# Substitutions in a nanobody against a helix-turn-helix protein

The nanobody covers a mixed surface of helices and loops on a helix-turn-helix domain-containing protein from Verrucomicrobiota. Exposed hydrophobic side chains lie beside a serine-rich loop, and the patch continues along a helix into the C-terminal tail.

Target sequence: METSLSTESKPKLVDANGLLEVLFDKSSRPSVRWVRQMQAQRKIPYVKIGHLVRFDVEEVRQALSENCTVNPRRR

Starting nanobody: QVQLQESGGGLVQAGGSLRLSCAASGSIDIIIIAGWYRQAPGKQREFVAISVALLTRYAGSVKGRFTISRDNAKNTVYLQMNSLEPEDTAVYYCNVETEDGNYWGQGTQVTVSA

Here is the predicted structure of the unmutated complex.
């Protein structure tokens, strides 16, 4: 998908590879397996379009910063 | 297996600065998510800072004074703490997520005297 090669997207849906390329420098970039784990754990939003799974980069970025914080208080 | 070792804590007077380091070792590929947390005596552990997906976020009480950073080549996470206040006194813990799991350090004591 051409959109997976973009480093910026607004508004933009990308596949898992495109998501990783936009969100992470190579030195911190996980595999697609990690993305599937985040989906299974309900830590990131995604959209199903038929059989395809797509992501909004900025929604995912925000969700990671919010949902991956270990905070025993209210947040 | 990943082990995290914090360092750089200590005693400092109010207004001072400290830089905490968290070195990751063992079977580590990459650090995906890095964060700092703290626990003061008699209180629950609280969020301080997180670095993920080219974004940093801070607790309101430390924003503008603390900066999280990291050196992925060295698998090391930092917390620069400026303008320290007695209320910043706590044990500071680093937390990282890799492909294989989520890991905590043992903590380093920071004590800020008036």
């Amino acid at each position: 998908m051409e959109t997976s090669l973009s480093t910026e997207s607004k508004p933009k849906l990308v596949d898992a590879n495109g998501l990783l390329e936009v969100l992470f420098d190579k030195s911190s970039r996980p595999s697609v397996r990690w993305v599937r784990q985040m989906q299974a754990q309900r830590k990131i939003p995604y959209v199903k379009i038929g059989h395809l799974v797509r992501f909004d980069v900025e929604e995912v970025r925000q969700a990671l910063s919010e949902n991956c914080t270990v905070n025993p208080r209210r947040r | 297996q990943v082990q995290l070792q914090e360092s750089g804590g200590g005693l400092v007077q109010a207004g001072g600065s400290l830089r905490l380091s968290c070195a990751a070792s063992g079977s580590i590929d990459i650090i995906i998510i890095a964060g700092w947390y703290r626990q003061a005596p008699g209180k629950q552990r609280e969020f301080v800072a997180i670095s993920v997906a080219l974004l940093t976020r801070y607790a309101g009480s430390v924003k503008g004074r603390f900066t999280i950073s990291r050196d992925n080549a060295k698998n090391t996470v930092y917390l620069q703490m400026n303008s320290l206040e007695p209320e910043d006194t706590a044990v500071y813990y680093c937390n990282v997520e890799t492909e294989d799991g989520n890991y905590w350090g043992q903590g380093t004591q920071v004590t800020v005297s008036a």

All structures and outcomes here come from computational prediction of the interface, not from measurement. Numbering is sequential along each chain rather than by an antibody scheme. Every substitution is in the binder, and each step is compared with the working design, the best so far.

## 1. I30L

Binder I30, in CDR1, rests on target loop residues S28 and R29. Against the working design, the I30L variant loses on predicted affinity. It has no reliable pose, so any preference for isoleucine's branching is conjecture.

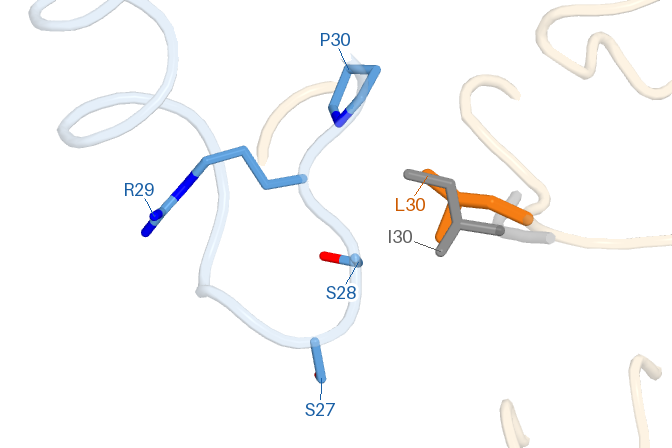
I30L beside target S27 to P30, with the old side chain gray, the new one orange and target residues blue. Here and below, any dashes link polar atoms that lie close in one sampled model; the text follows the consensus of the predictions, so the two can differ.

## 2. A53F

Binder A53, in CDR2, packs against target L23 and F24, and its backbone hydrogen-bonds to target R61. In this model, A53F leaves the binder much worse at binding. The placement becomes uncertain, perhaps because a ring cannot fit where a methyl group sat.

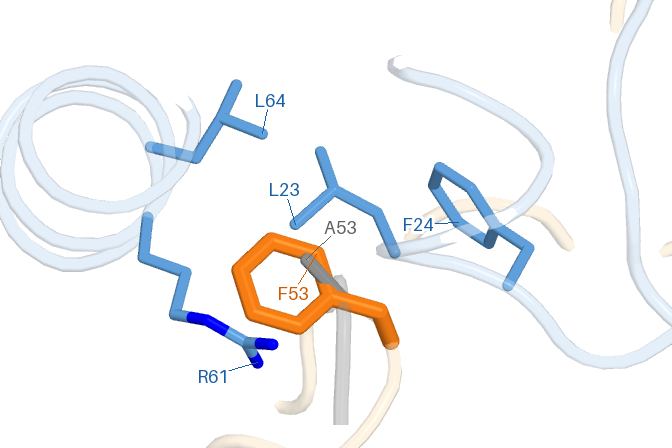
A53F with target L23, F24, R61 and L64.

## 3. E97M

Binder E97, in CDR3, hydrogen-bonds to target W34. Incorporating E97M is predicted to boost affinity, and it joins the working design. Methionine packs on W34, plausibly a good match between a flexible nonpolar chain and an indole ring. Binder I33 loses its W34 contact, while binder R57 gains a hydrogen bond to target T69.

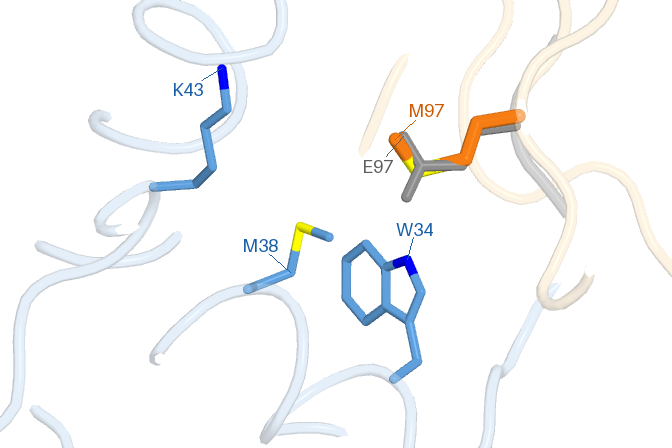
E97M with target W34, M38 and K43.

## 4. A53I

Isoleucine replaces the binder alanine next to target L23, F24 and R61. For predicted binding, A53I is strongly detrimental. No dependable pose emerges, and crowding is again a likely cause.

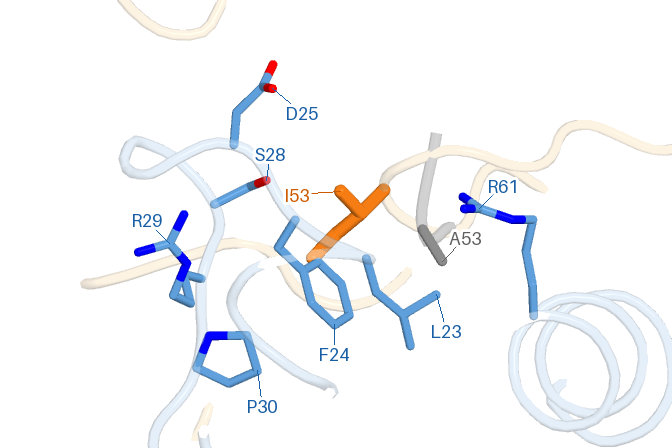
A53I laid onto the earlier design's pose, near target L23, F24 and R61.

## 5. L54V

Binder L54, in CDR2, lies against target L23. L54V seems to hurt modelled binding. Valine only grazes target L23 and R61, binder A53 loses its backbone bond to R61, and binder Y37 leaves target T69. Branching close to the backbone may disturb the loop.

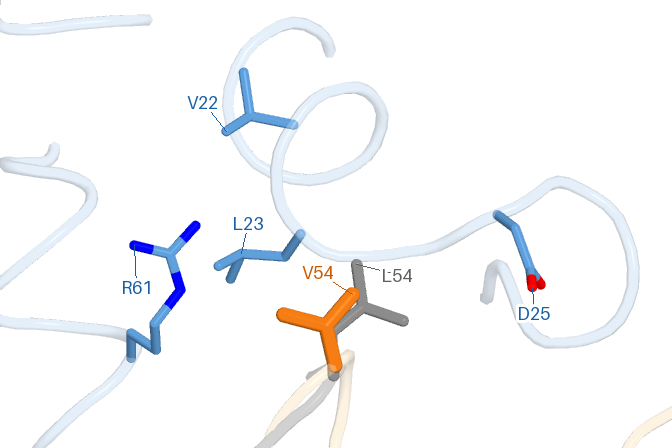
L54V with target V22, L23, D25 and R61.

## 6. I50F

Binder I50, in CDR2, touches target C68. The I50F variant falls behind the working design on predicted affinity. The ring reaches target S65 and T69 instead, but binder V52 leaves S65, and the hydrogen bonds from binder A53 to R61 and binder R57 to T69 disappear. The extra bulk probably displaces its neighbours.

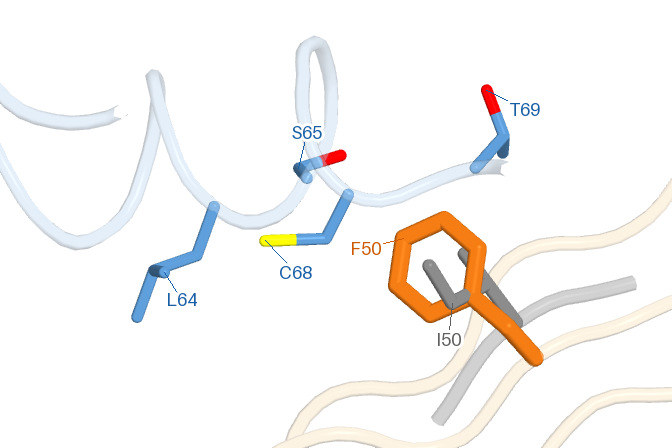
I50F with target L64, S65, C68 and T69.

## 7. I30S

In the working design, binder I30 spans target S28, R29 and P30. I30S appears to make the modelled binder worse at binding. Serine touches S28 and hydrogen-bonds to the target S27 backbone, while binder R57 loses its bonds to target S65 and T69. The new polar contact apparently does not repay these losses.

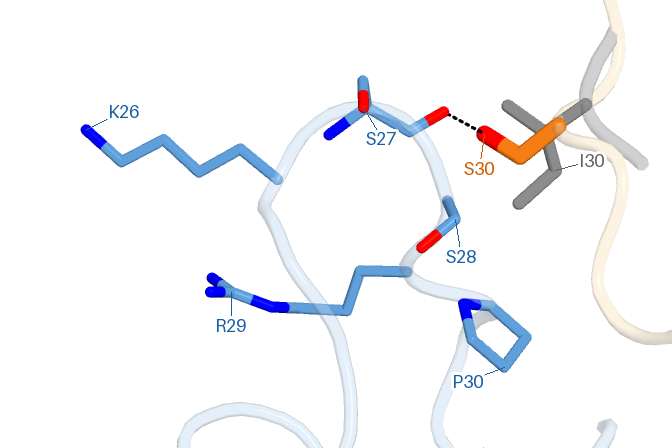
I30S beside target K26 to P30.

## 8. L55F

Binder L55, in CDR2, packs on target R61 and S65. Incorporating L55F is expected to reduce affinity. Phenylalanine keeps both partners, and binder L54 gains a backbone bond to target L23. However, binder A53 and R57 lose their hydrogen bonds to target R61 and T69, suggesting that the loop shifts to accommodate the ring.

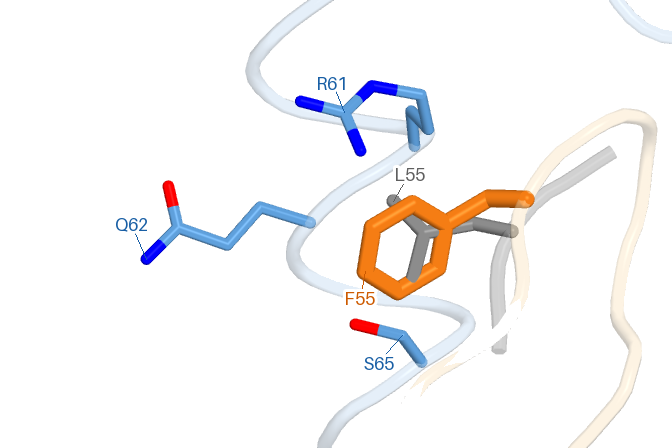
L55F with target R61, Q62 and S65.

## 9. N95D

Binder N95, in CDR3, only brushes target V70. N95D is detrimental to computed binding. Aspartate is just as marginal a contact, while binder I50 gains target T69 and binder L55 loses target S65. These changes do not clearly explain the result.

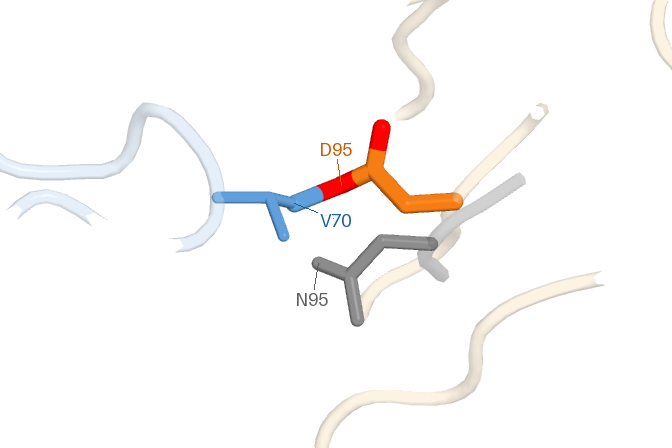
N95D with target V70.

## 10. I50L, A53V, L54M and L55Q

These CDR2 substitutions replace residues touching target C68, L23, F24, R61 and S65. Together they seem to hurt predicted binding. Binder L50 trades C68 for S65, and Q55 keeps only R61. Binder M54 adds target D25, while V53 keeps its backbone bond and adds packing on target R61 and L64. Valine can thus be accommodated at 53 in this setting, but no single substitution can be blamed for the loss.

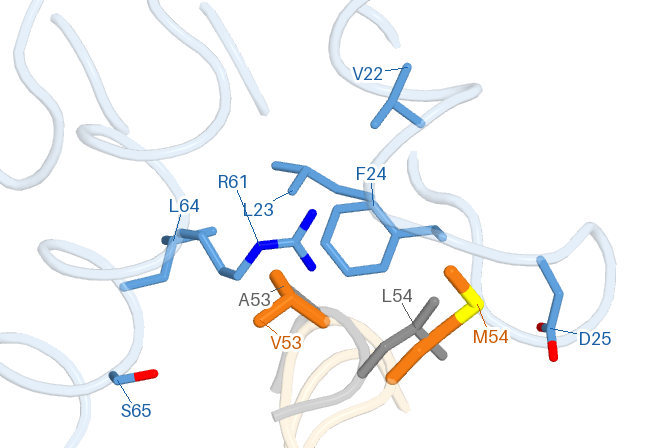
A53V and L54M with target L23, F24, D25, R61 and L64.

## 11. L55N

Asparagine replaces the binder leucine that lies on target R61 and S65. The L55N variant beats the working design on predicted affinity and takes its place. N55 packs on R61. Binder I50 gains target T69 as binder Y37 and R57 lose it, and R57 reaches target E66. A compact amide may suit this polar helix face better than leucine.

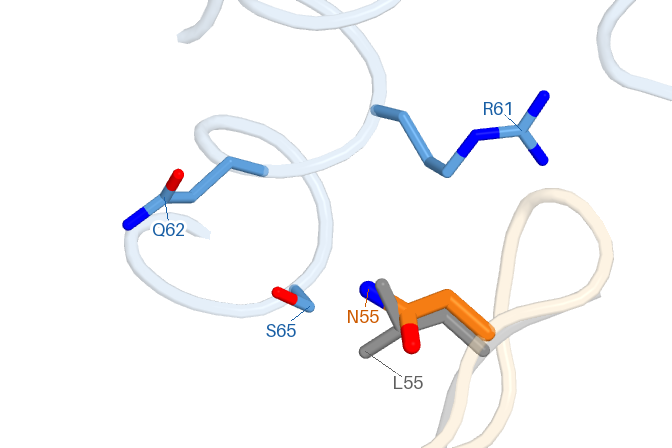
L55N with target R61, Q62 and S65.

## 12. I30V, L54G, T56S and M97E

Binder I30 touches target S28 and R29, and L54 touches target L23. Binder T56 has no stable partner, while M97 here packs on target W34 and M38. In this model, the combination leaves the binder better at binding, and all four substitutions carry forward.

Binder V30 sits on target S27 and S28, G54 makes only glancing contact, and S56 still has no stable partner. Binder E97 restores the hydrogen bond to W34, and E99 stops packing on target P30. Smaller side chains may let the loops settle, but the credit belongs to the set, which does not show that glutamate itself beats methionine.

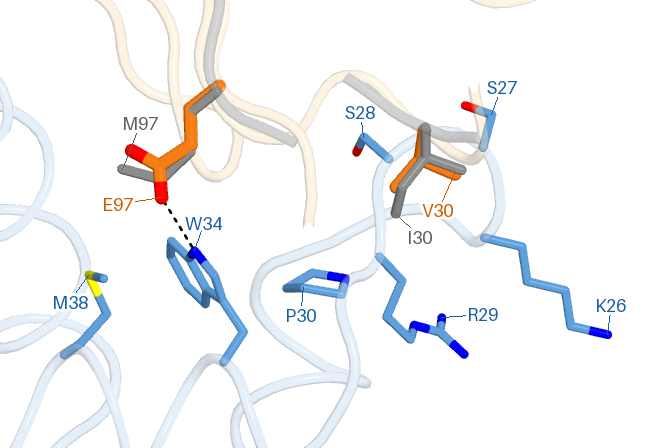
I30V and M97E with target K26 to P30, W34 and M38.

## 13. N55F

Binder N55 now packs on target R61 and hydrogen-bonds to target S65. Incorporating N55F is predicted to reduce affinity sharply. The ring touches only S65 and cannot form that bond, while binder I50 loses S65 and binder R57 loses target E66. As in step 8, an aromatic side chain seems ill suited here.

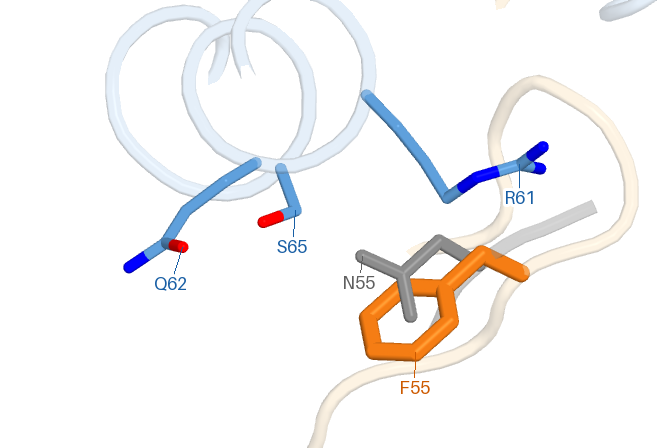
N55F with target R61, Q62 and S65.

## 14. I32M, I33R, N55Y and E99I

In CDR1, binder I32 packs on target F24, P30 and W34, and I33 on target W34 and C68. Binder N55 and E99 hydrogen-bond to target S65 and S31, respectively. For modelled binding, this set is highly detrimental. No trustworthy pose results. Placing charge in a hydrophobic patch and removing polar partners could both contribute, but their effects cannot be separated.

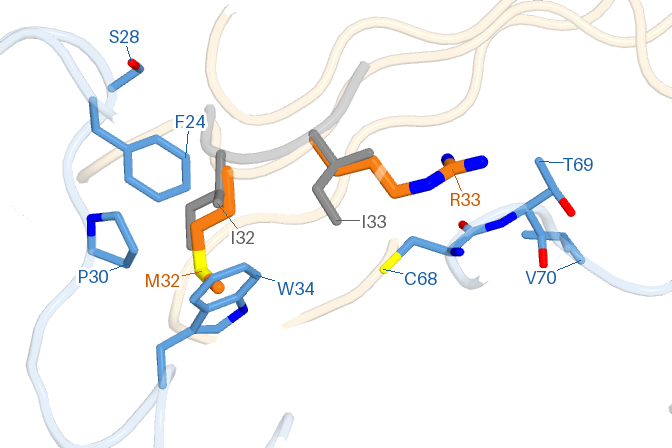
I32M and I33R laid onto the earlier design's pose, near target F24, P30, W34 and C68.

## 15. I32P

Binder I32 nestles among target F24, P30 and W34. I32P seems to hurt predicted binding badly. The pose is unresolved; proline may both underfill this hydrophobic site and distort the CDR1 backbone.

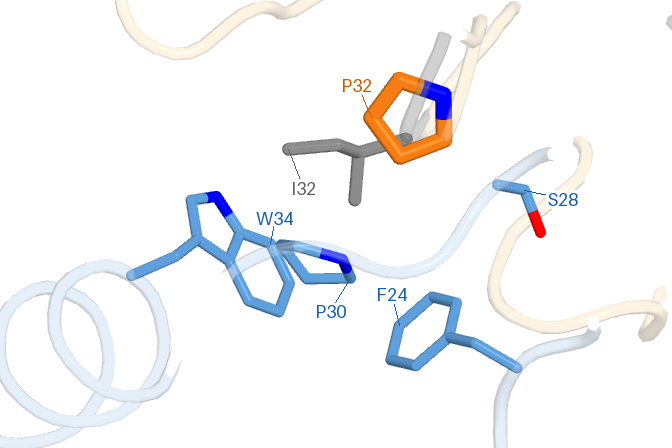
I32P laid onto the earlier design's pose, near target F24, P30 and W34.

## 16. I31V, I32L, I50L and E97Y

Binder I31 skims target S28, and I32 contacts target F24, P30 and W34. Binder I50 lies on target S65, C68 and T69, and E97 bonds to W34. The variant loses heavily to the working design on predicted affinity. Without a reliable pose, the cause stays open, although even conservative swaps change packing shape.

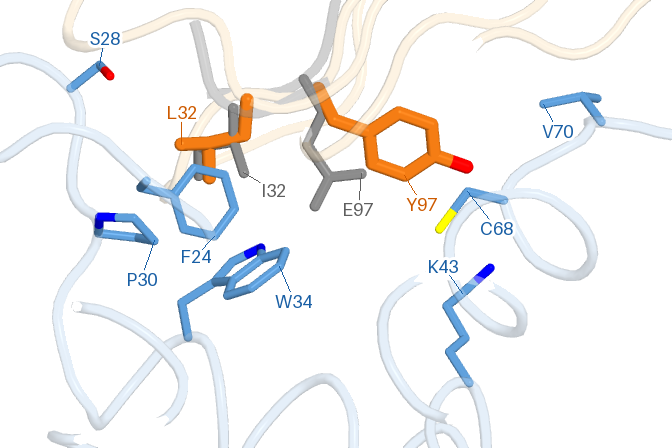
I32L and E97Y with target F24, P30, W34 and K43.

## 17. V30E

Binder V30 rests on target S27 and S28. V30E appears to leave the modelled binder far worse at binding. The model cannot place it confidently. A long, charged side chain may fit poorly against this loop, which also carries target D25.

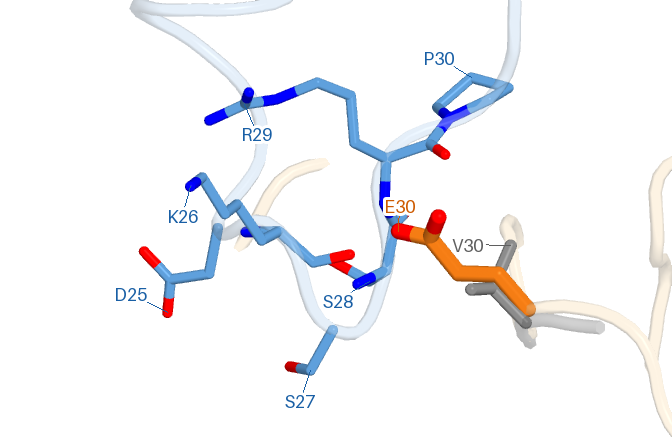
V30E laid onto the earlier design's pose, beside target D25 to P30.

## 18. A53D

Binder A53 still packs on target L23 and F24, with its backbone bonded to target R61. Incorporating A53D is expected to reduce affinity greatly. No convincing pose is found. Burying a carboxylate against hydrophobic residues is probably costly, even with an arginine nearby.

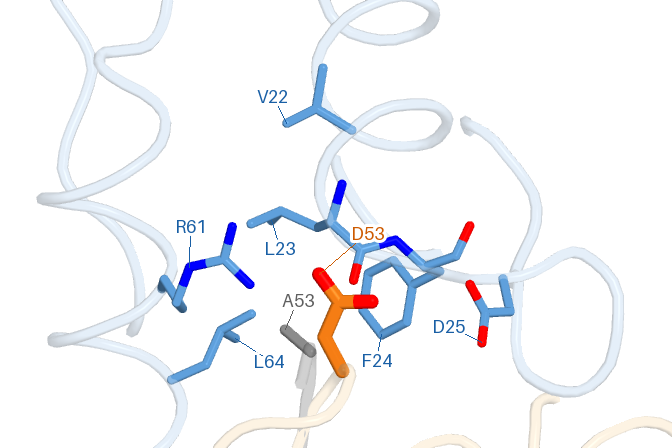
A53D laid onto the earlier design's pose, near target L23, F24, D25 and R61.

## What the target wants from a binder

The best design comes from step 12 and differs from the start by I30V, L54G, L55N and T56S. Its predicted binding is far better than the starting nanobody's, with moderate confidence in the interface.

Final nanobody: QVQLQESGGGLVQAGGSLRLSCAASGSIDVIIIAGWYRQAPGKQREFVAISVAGNSRYAGSVKGRFTISRDNAKNTVYLQMNSLEPEDTAVYYCNVETEDGNYWGQGTQVTVSA

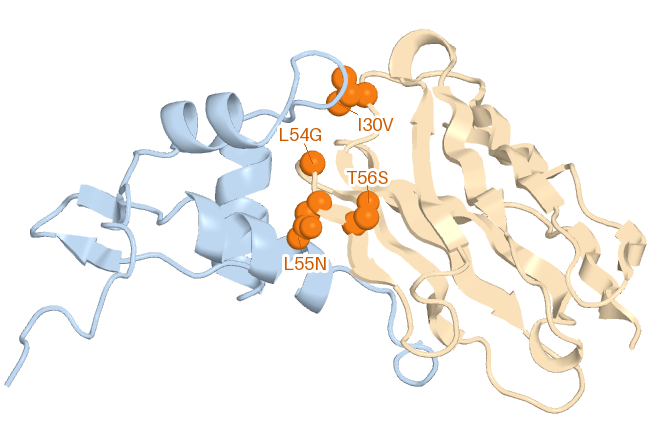
The final complex, with the target pale blue, the binder pale orange and side chains that differ from the start as orange spheres.

The predictions favor a closely fitted aliphatic core. Binder I32 and I33 cover target F24, P30, W34 and C68, while binder I50 and V52 lie along target L64 to T69. Binder position 53 does best as alanine, against target L23 and F24 with its backbone bonded to R61.

Around that core, the predictions favor asparagine at binder 55 for target R61 and S65, and a branched nonpolar residue, valine or isoleucine, at binder 30. Binder 54 can be glycine, at least alongside the other step 12 substitutions. Target W34 accepts either methionine packing or a glutamate hydrogen bond from binder 97.

Other modelled contacts are never tested alone. Binder E99, N72 and R57 hydrogen-bond to target S31, S27 and S65, respectively, and framework residues Y37, F47 and W104 cover target T69 and V70.

On the binder, the predictions argue against bulk or negative charge at 53, aromatic rings at 50 and 55, proline at 32, valine at 54, aspartate at 95, and leucine, serine or glutamate at 30.